# Designing a minibinder for lactoylglutathione lyase

The target is lactoylglutathione lyase: MTPTAIDHVVLYAADVDETAAFYERCGMTRETFAGGRVAVTFGDAKINLHRAGDEYVPHARAPTSGAADFCLLVDETASEAAEQLEREGIAVVEGPVEKTGARGPMTSVYVNDPDGNLVEFASYG

The starting binder is: SAVERARERYRQAMREVFQLRREFRAAVANGSDNALEIARRIRAKLDEAKAIVEELAELAGGDEQLVRMVEGMQEFVATLRRHISAEIERLEAQ

Predicted starting complex, target first:
């Protein structure tokens, strides 16, 4: 057996609609599935949103809002991504900075989502 | 420019908000007596951020890109303020 990609991850949000709106400003698309559950889609992947304290079963043992760190790749340069995020009213809290990703050196910018998850946007150039 | 200086002040205010939120989370987890004080500092910093966004709104005038930025900032600050206000109410009731 060989995994080929991350299909989706889960975030636990205090307010699902506010969190979905945040990721829409980051360039993702909101999707409703399975009788009213909410996701945001990007590329060939998605983030499923659970309401914190009312999580869809099954879920992680400790379904904690604000506990996630993750990196999203963008085609733009890190500086262009930062400008686009700020045009949407999203503060860049760190970067552009040099980092090492799965493919080697990359440039990253960091933002916080409404629950305090650390969201990195990275460019390999 | 006045816009760029206000944007930089907003970024700094938001970095401080998230630093205080980390401290708040730790205080709650440890049962620390100062959790309520930290929560009130977060709310005060968010009110400072709101004032900066109001300044940007005045500077934006009819500039549609700046108006869009201001709307995003207003929404984000309001969301965070609702969250911390709920935490403050919970802590005051204890």
């Amino acid at each position: 057996m060989t995994p080929t990609a991350i299909d989706h991850v889960v975030l636990y949000a205090a307010d699902v609609d506010e969190t979905a709106a945040f990721y829409e400003r980051c360039g993702m698309t909101r999707e409703t599935f399975a009788g009213g559950r909410v996701a945001v889609t990007f590329g060939d992947a998605k983030i499923n949103l659970h309401r914190a304290g009312d999580e869809y079963v099954p879920h992680a043992r400790a379904p904690t809002s604000g506990a996630a760190d993750f990196c999203l790749l963008v085609d733009e340069t890190a500086s262009e991504a930062a400008e686009q995020l700020e045009r949407e009213g999203i503060a860049v809290v760190e970067g552009p900075v040099e980092k090492t990703g799965a493919r080697g050196p990359m440039t990253s910018v960091y933002v916080n989502d409404p629950d305090g998850n650390l969201v990195e946007f990275a460019s390999y150039g | 420019s006045a816009v760029e200086r206000a944007r930089e002040r907003y970024r700094q205010a938001m970095r401080e908000v998230f630093q205080l939120r980390r401290e708040f989370r730790a205080a709650v987890a440890n049962g620390s007596d100062n959790a309520l004080e930290i929560a009130r500092r977060i709310r005060a910093k968010l009110d400072e951020a709101k004032a900066i966004v109001e300044e940007l709104a005045e500077l934006a005038g009819g500039d549609e890109q700046l108006v869009r930025m201001v709307e995003g900032m207003q929404e984000f600050v309001a969301t965070l303020r609702r969250h911390i206000s709920a935490e403050i109410e919970r802590l005051e009731a204890q």

Every structure here is computer-generated, and every effect on binding is predicted from those models rather than measured.

## The binder's first and third helices

Q: How does L80Y alter the way the binder recognises the target?

A: Predicted recognition worsens. The edit replaces Leu80, in the binder's third helix, with a larger aromatic side chain bearing a hydroxyl. Neither version settles into a reliable position on the target, so contacts cannot explain the difference. The starting design remains the parent sequence, the one each candidate is built from and compared with.

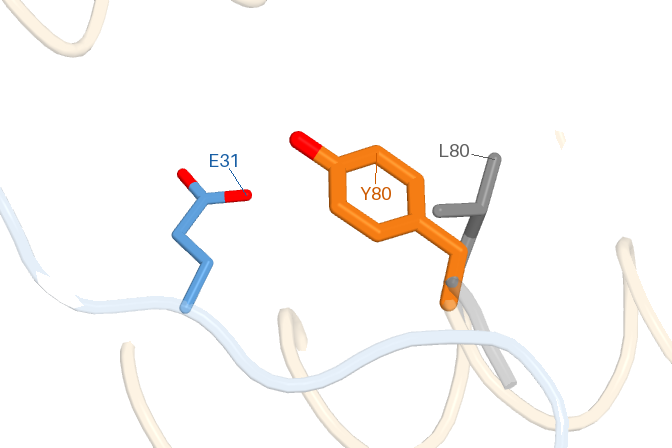
L80Y near target Glu31, with the old binder overlaid on the new pose, the old side chain in gray, the new one in orange and the target's residues in blue. Dashes in these pictures mark polar contacts in a single prediction; the text counts only contacts that most of the models share.

Q: Does F18W+R21F help or hurt?

A: It hurts, according to the model. In the first helix, binder Phe18 becomes a larger ring and Arg21 trades its charge for an aromatic group. The placement stays uncertain, leaving no basis for blaming either edit, and both are dropped.

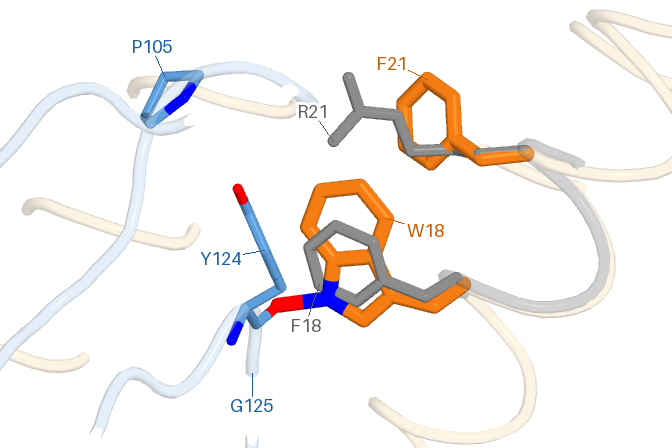
F18W+R21F near target Pro105, Tyr124 and Gly125, with the old binder overlaid on the new pose.

Q: Does F18I+H83R reduce the binder's affinity for the target?

A: Yes, predicted affinity falls. The binder loses a ring at position 18 and gains a long, positively charged side chain at position 83 in the third helix. Again there are no trustworthy contacts to interpret, and the parent sequence stands.

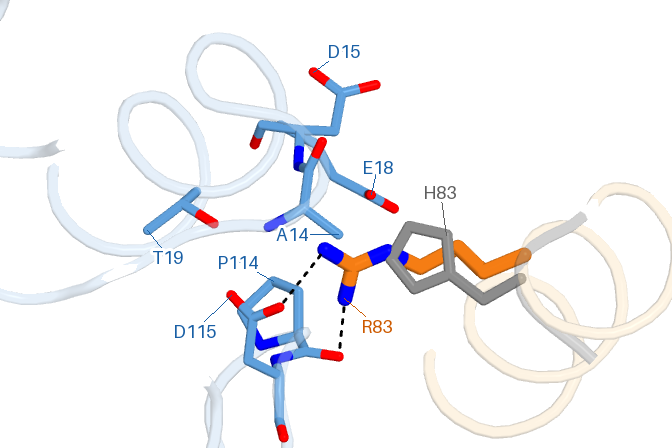
H83R with target Asp15, Glu18, Pro114 and Asp115.

Q: What does Q65M+T79I do to recognition of the target?

A: Predicted recognition improves greatly. Both edits replace polar side chains in the third helix with nonpolar ones, and the binder now takes up a well-defined position. Its Met65 lies against target Arg87, while its Ile79 rests on target Glu18 and Pro114.

A proline ring and the carbon stems of charged residues both offer surface for hydrophobic packing, which may explain the gain, although the credit cannot be divided between the edits. This candidate becomes the parent sequence.

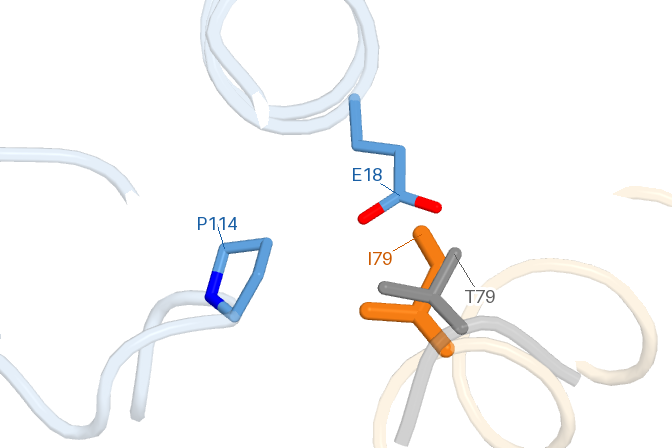
T79I with target Glu18 and Pro114.

## Around the target's helices

Q: Does I79S+R82S help or hurt?

A: It hurts badly in the prediction. In the parent sequence, binder Ile79 covers target Glu18 and Pro114, and binder Arg82, one turn along, forms a salt bridge with that same glutamate. Serine is too short to reproduce the packing and has no charge for the bridge. The defined binding position disappears, through either loss or both, and the edits are discarded.

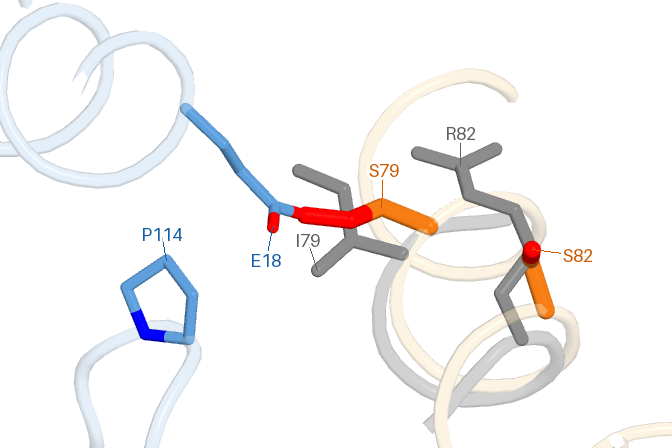
I79S+R82S with target Glu18 and Pro114.

Q: Does R7M lower affinity for the target?

A: Yes, predicted affinity drops sharply. Arg7, in the binder's first helix, makes a salt bridge with Glu86 on a target helix. Methionine is also long and flexible but is neutral, and with it the model cannot place the binder reliably. This lone edit suggests that the charge matters, and Arg7 stays.

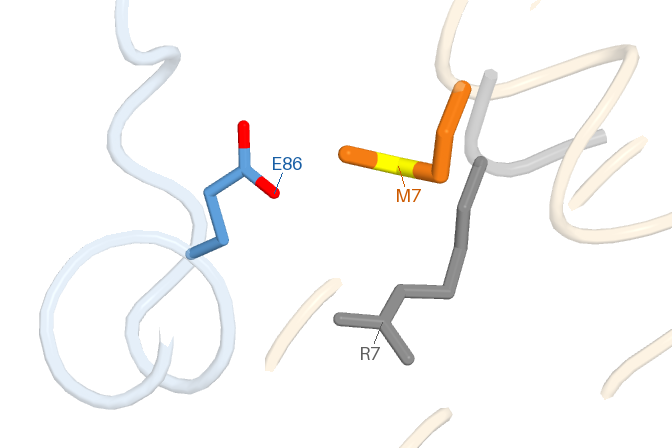
R7M with target Glu86.

Q: How does M69H+R82N change the way the binder recognises the target?

A: Modelled recognition becomes much worse. Met69, in the binder's third helix, lies against target Arg87, and histidine substitutes a stiffer, more polar group. Asparagine at binder position 82 is too short and lacks the charge to replace arginine's bridge to target Glu18. Either could account for the now uncertain placement, and neither is kept.

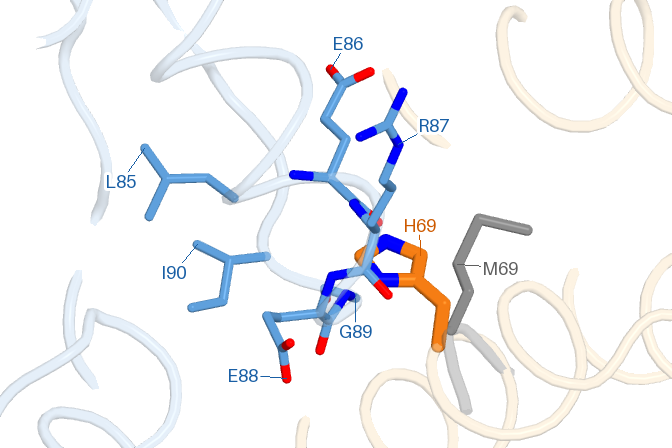
M69H with target Glu86, Arg87 and Glu88, the candidate overlaid on the parent's pose.

Q: Does R68M help or hurt?

A: It is predicted to hurt a great deal. Arg68, in the binder's third helix, sits near target Arg25, so removing its charge might be expected to relieve repulsion. But it also packs against target Glu88 and forms a salt bridge with it. With methionine, no dependable complex emerges, which suggests that the attraction outweighs the repulsion. Arg68 is retained.

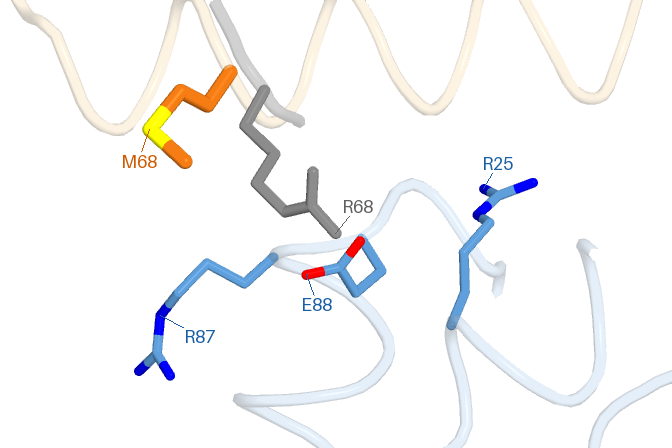
R68M with target Arg25, Arg87 and Glu88.

## Target Phe22 and the surrounding surface

Q: Does R15K+F76Y reduce the binder's affinity?

A: Yes, computed affinity falls steeply. Arg15, in the binder's first helix, rests on Val93 in a target loop. Phe76, in its third helix, fits against target Phe22, Asp113 and Pro114.

Both edits look conservative, yet the binder loses its defined position. Lysine lacks arginine's flat end group, and tyrosine adds a hydroxyl that needs room and a partner. Which matters more is unresolved, and the parent sequence is unchanged.

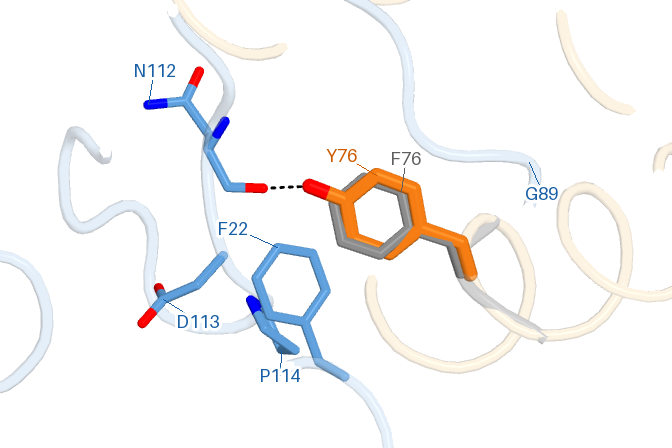
F76Y with target Phe22, Asp113 and Pro114.

Q: How does R7I affect recognition of the target?

A: Recognition is predicted to worsen greatly. Isoleucine cannot replace the salt bridge from binder Arg7 to target Glu86, and the placement becomes unreliable. A flexible nonpolar residue and a branched one have now fared alike here, which points to the missing charge as the shared cause. Arg7 stays again.

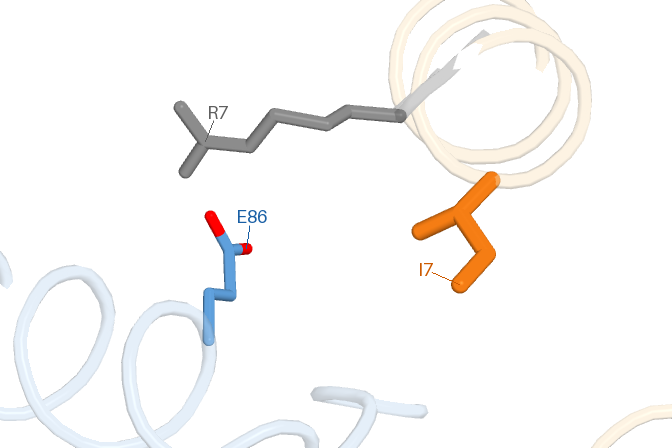
R7I with target Glu86.

Q: Does R68H+F76N help or hurt?

A: It hurts severely in the model. Histidine at binder position 68 is short and mostly neutral, a poor substitute for the arginine that pairs with target Glu88. Asparagine at position 76 puts a small polar amide where a ring covered target Phe22 and Pro114. No convincing complex forms, and the pair is rejected. Since losing Arg68 alone was already costly, this says little about asparagine itself.

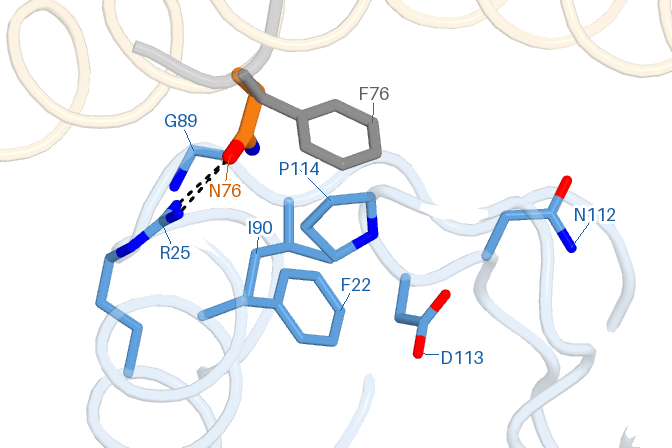
F76N with target Phe22, Asp113 and Pro114.

Q: Does F76W weaken the binder's affinity for the target?

A: Yes, it greatly weakens predicted affinity. Tryptophan keeps binder position 76 aromatic, but the fit against target Phe22, Asp113 and Pro114 gives way to an uncertain placement. The likely reason is that the double ring is too bulky for this spot, so more hydrophobic surface need not mean better packing. The parent sequence keeps Phe76.

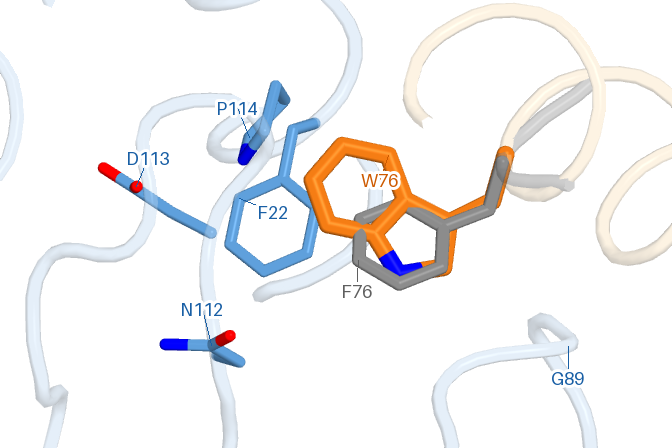
F76W with target Phe22, Asp113 and Pro114, the candidate overlaid on the parent's pose.

## The target's Pro114 and Gly89 loops

Q: How does H83R alter the way the binder recognises the target?

A: Predicted recognition improves greatly. Binder His83 packs against target Pro114 and forms a hydrogen bond to its backbone. Arginine preserves both interactions and adds salt bridges to target Glu18 and Asp115, probably because its length and steady positive charge suit this acidic patch. Elsewhere, binder Arg7 gains a bridge to target Glu83.

The same edit appeared earlier in a candidate that fared worse, but that one also carried F18I and lacked Q65M+T79I. An edit has to be judged in its context. This candidate becomes the parent sequence.

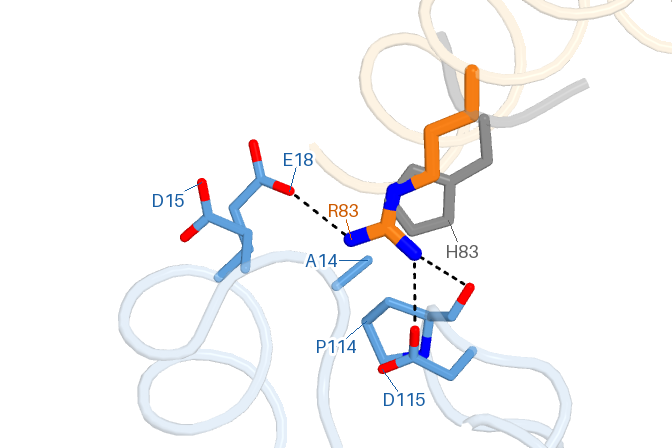
H83R with target Glu18, Pro114 and Asp115.

Q: Does R21Q+M69R help or hurt?

A: It hurts considerably, by prediction. In the new parent sequence, binder Arg21 donates a hydrogen bond to the backbone of target Pro114, which the shorter glutamine may not reach. Binder Met69 packs against target Glu86 and Arg87, with a backbone-to-backbone hydrogen bond to the latter. Arginine there would bring like charges together.

The binder no longer has a clear position. Either edit could be responsible, and both are set aside.

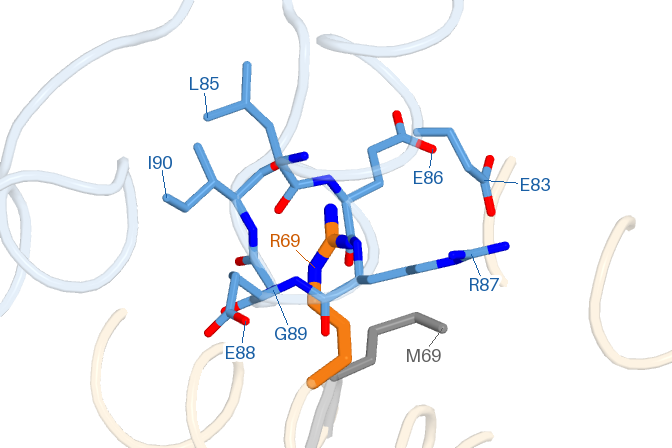
M69R with target Glu86, Arg87 and Glu88, the candidate overlaid on the parent's pose.

Q: Does F18Y+F76V reduce affinity for the target?

A: Yes, expected affinity is much lower, although the binder still has a defined position. At binder position 18, tyrosine keeps phenylalanine's contact with target Asn112 and adds target Val93. Valine at position 76, however, gives up the packing on target Phe22, Asp113 and Pro114 and only grazes target Arg25 and Gly89. Binder Leu80 also loses contact with Pro114.

The contacts suggest that valine is too short, though it is not tested alone. The parent sequence stands.

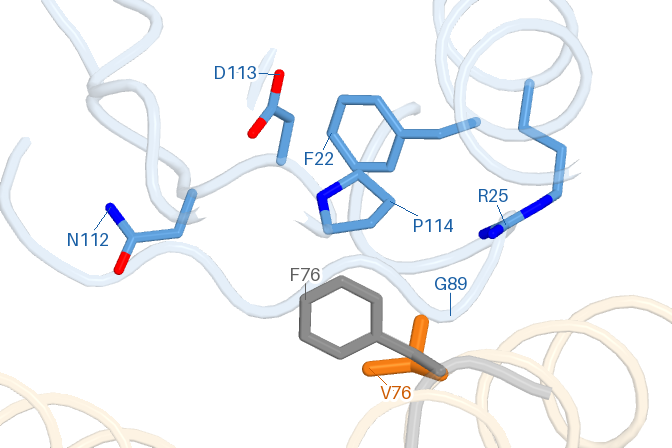
F76V with target Phe22, Arg25, Gly89 and Pro114.

Q: How does M65E+F76M change recognition of the target?

A: Predicted recognition improves. Binder Met76 still reaches target Phe22 and Pro114, though no longer Asp113, so a ring is not required here. Binder Glu65 only brushes target Arg87, where methionine had packed. Binder Arg11 also stops packing on target Glu86, and binder Leu80 on target Pro114.

These mostly lost contacts do not explain the gain. Methionine's flexibility may ease the fit, or glutamate's charge may suit the nearby arginine, but neither edit is isolated. Both enter the parent sequence.

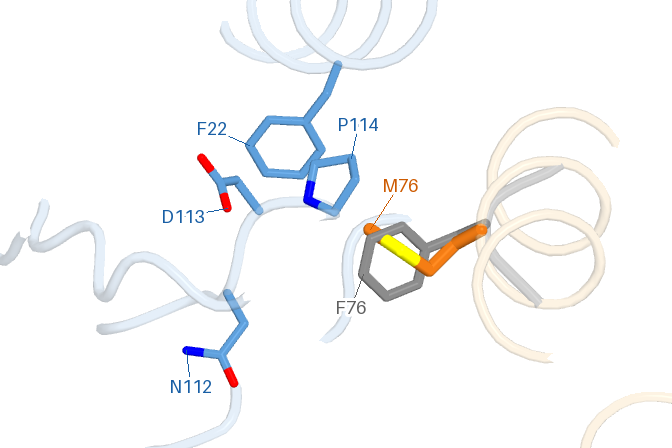
F76M with target Phe22, Asp113 and Pro114.

Q: Does F18L+G72Q help or hurt?

A: It is predicted to hurt markedly. Binder Phe18 now lies against target Val93 and Asn112, and leucine offers less surface to cover them. Gly72, in the binder's third helix, sits just within reach of target Arg25, Glu88 and Gly89, where a glutamine side chain could crowd the interface. The model loses confidence in the complex, for either reason or both, and neither edit is kept.

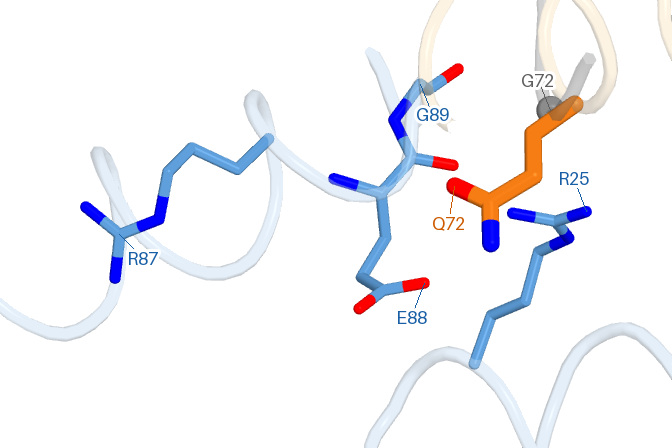
G72Q with target Arg25, Glu88 and Gly89, the candidate overlaid on the parent's pose.

## What this target wants from a binder

The best design carries Q65E+F76M+T79I+H83R relative to the start. It is predicted to bind far better, with a confidently modelled interface.

Its sequence is: SAVERARERYRQAMREVFQLRREFRAAVANGSDNALEIARRIRAKLDEAKAIVEELAELAGGDEELVRMVEGMQEMVAILRRRISAEIERLEAQ

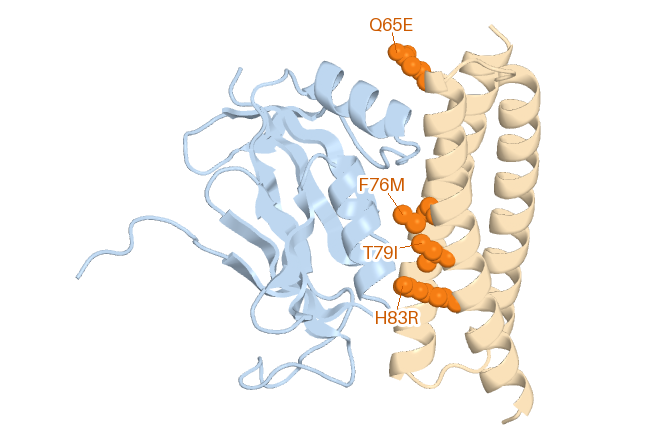
The whole final complex, with the target in pale blue, the binder in pale orange and the side chains that differ from the start as orange spheres.

The predictions favor arginines facing the target's acidic residues. Binder Arg7 pairs with target Glu83 and Glu86, Arg68 with Glu88, and Arg83 with Glu18 and Asp115 while also bonding to the Pro114 backbone. Single edits support each of these choices. Less directly supported are the bridges from binder Arg11 to target Glu86, Arg82 to Glu18, and Glu75 to Arg25.

They also favor nonpolar side chains of fitting size. In the third helix, binder Met76 covers target Phe22 and Pro114, Ile79 rests on Glu18, Met69 on Arg87, and Met73 on Gly89. In the first, binder Met14 meets target Ala91, Phe18 meets Val93 and Asn112, and Arg15 packs on Val93 and bonds to its backbone.

The clearest things to avoid are nonpolar replacements for binder Arg7 or Arg68 and tryptophan at position 76. Evidence from paired edits also cautions against short side chains at 76, 79 or 82, replacing Phe18 or Met69, and adding bulk at Gly72. Overall, the predictions favor snug, moderately sized hydrophobic contacts flanked by long, positively charged side chains.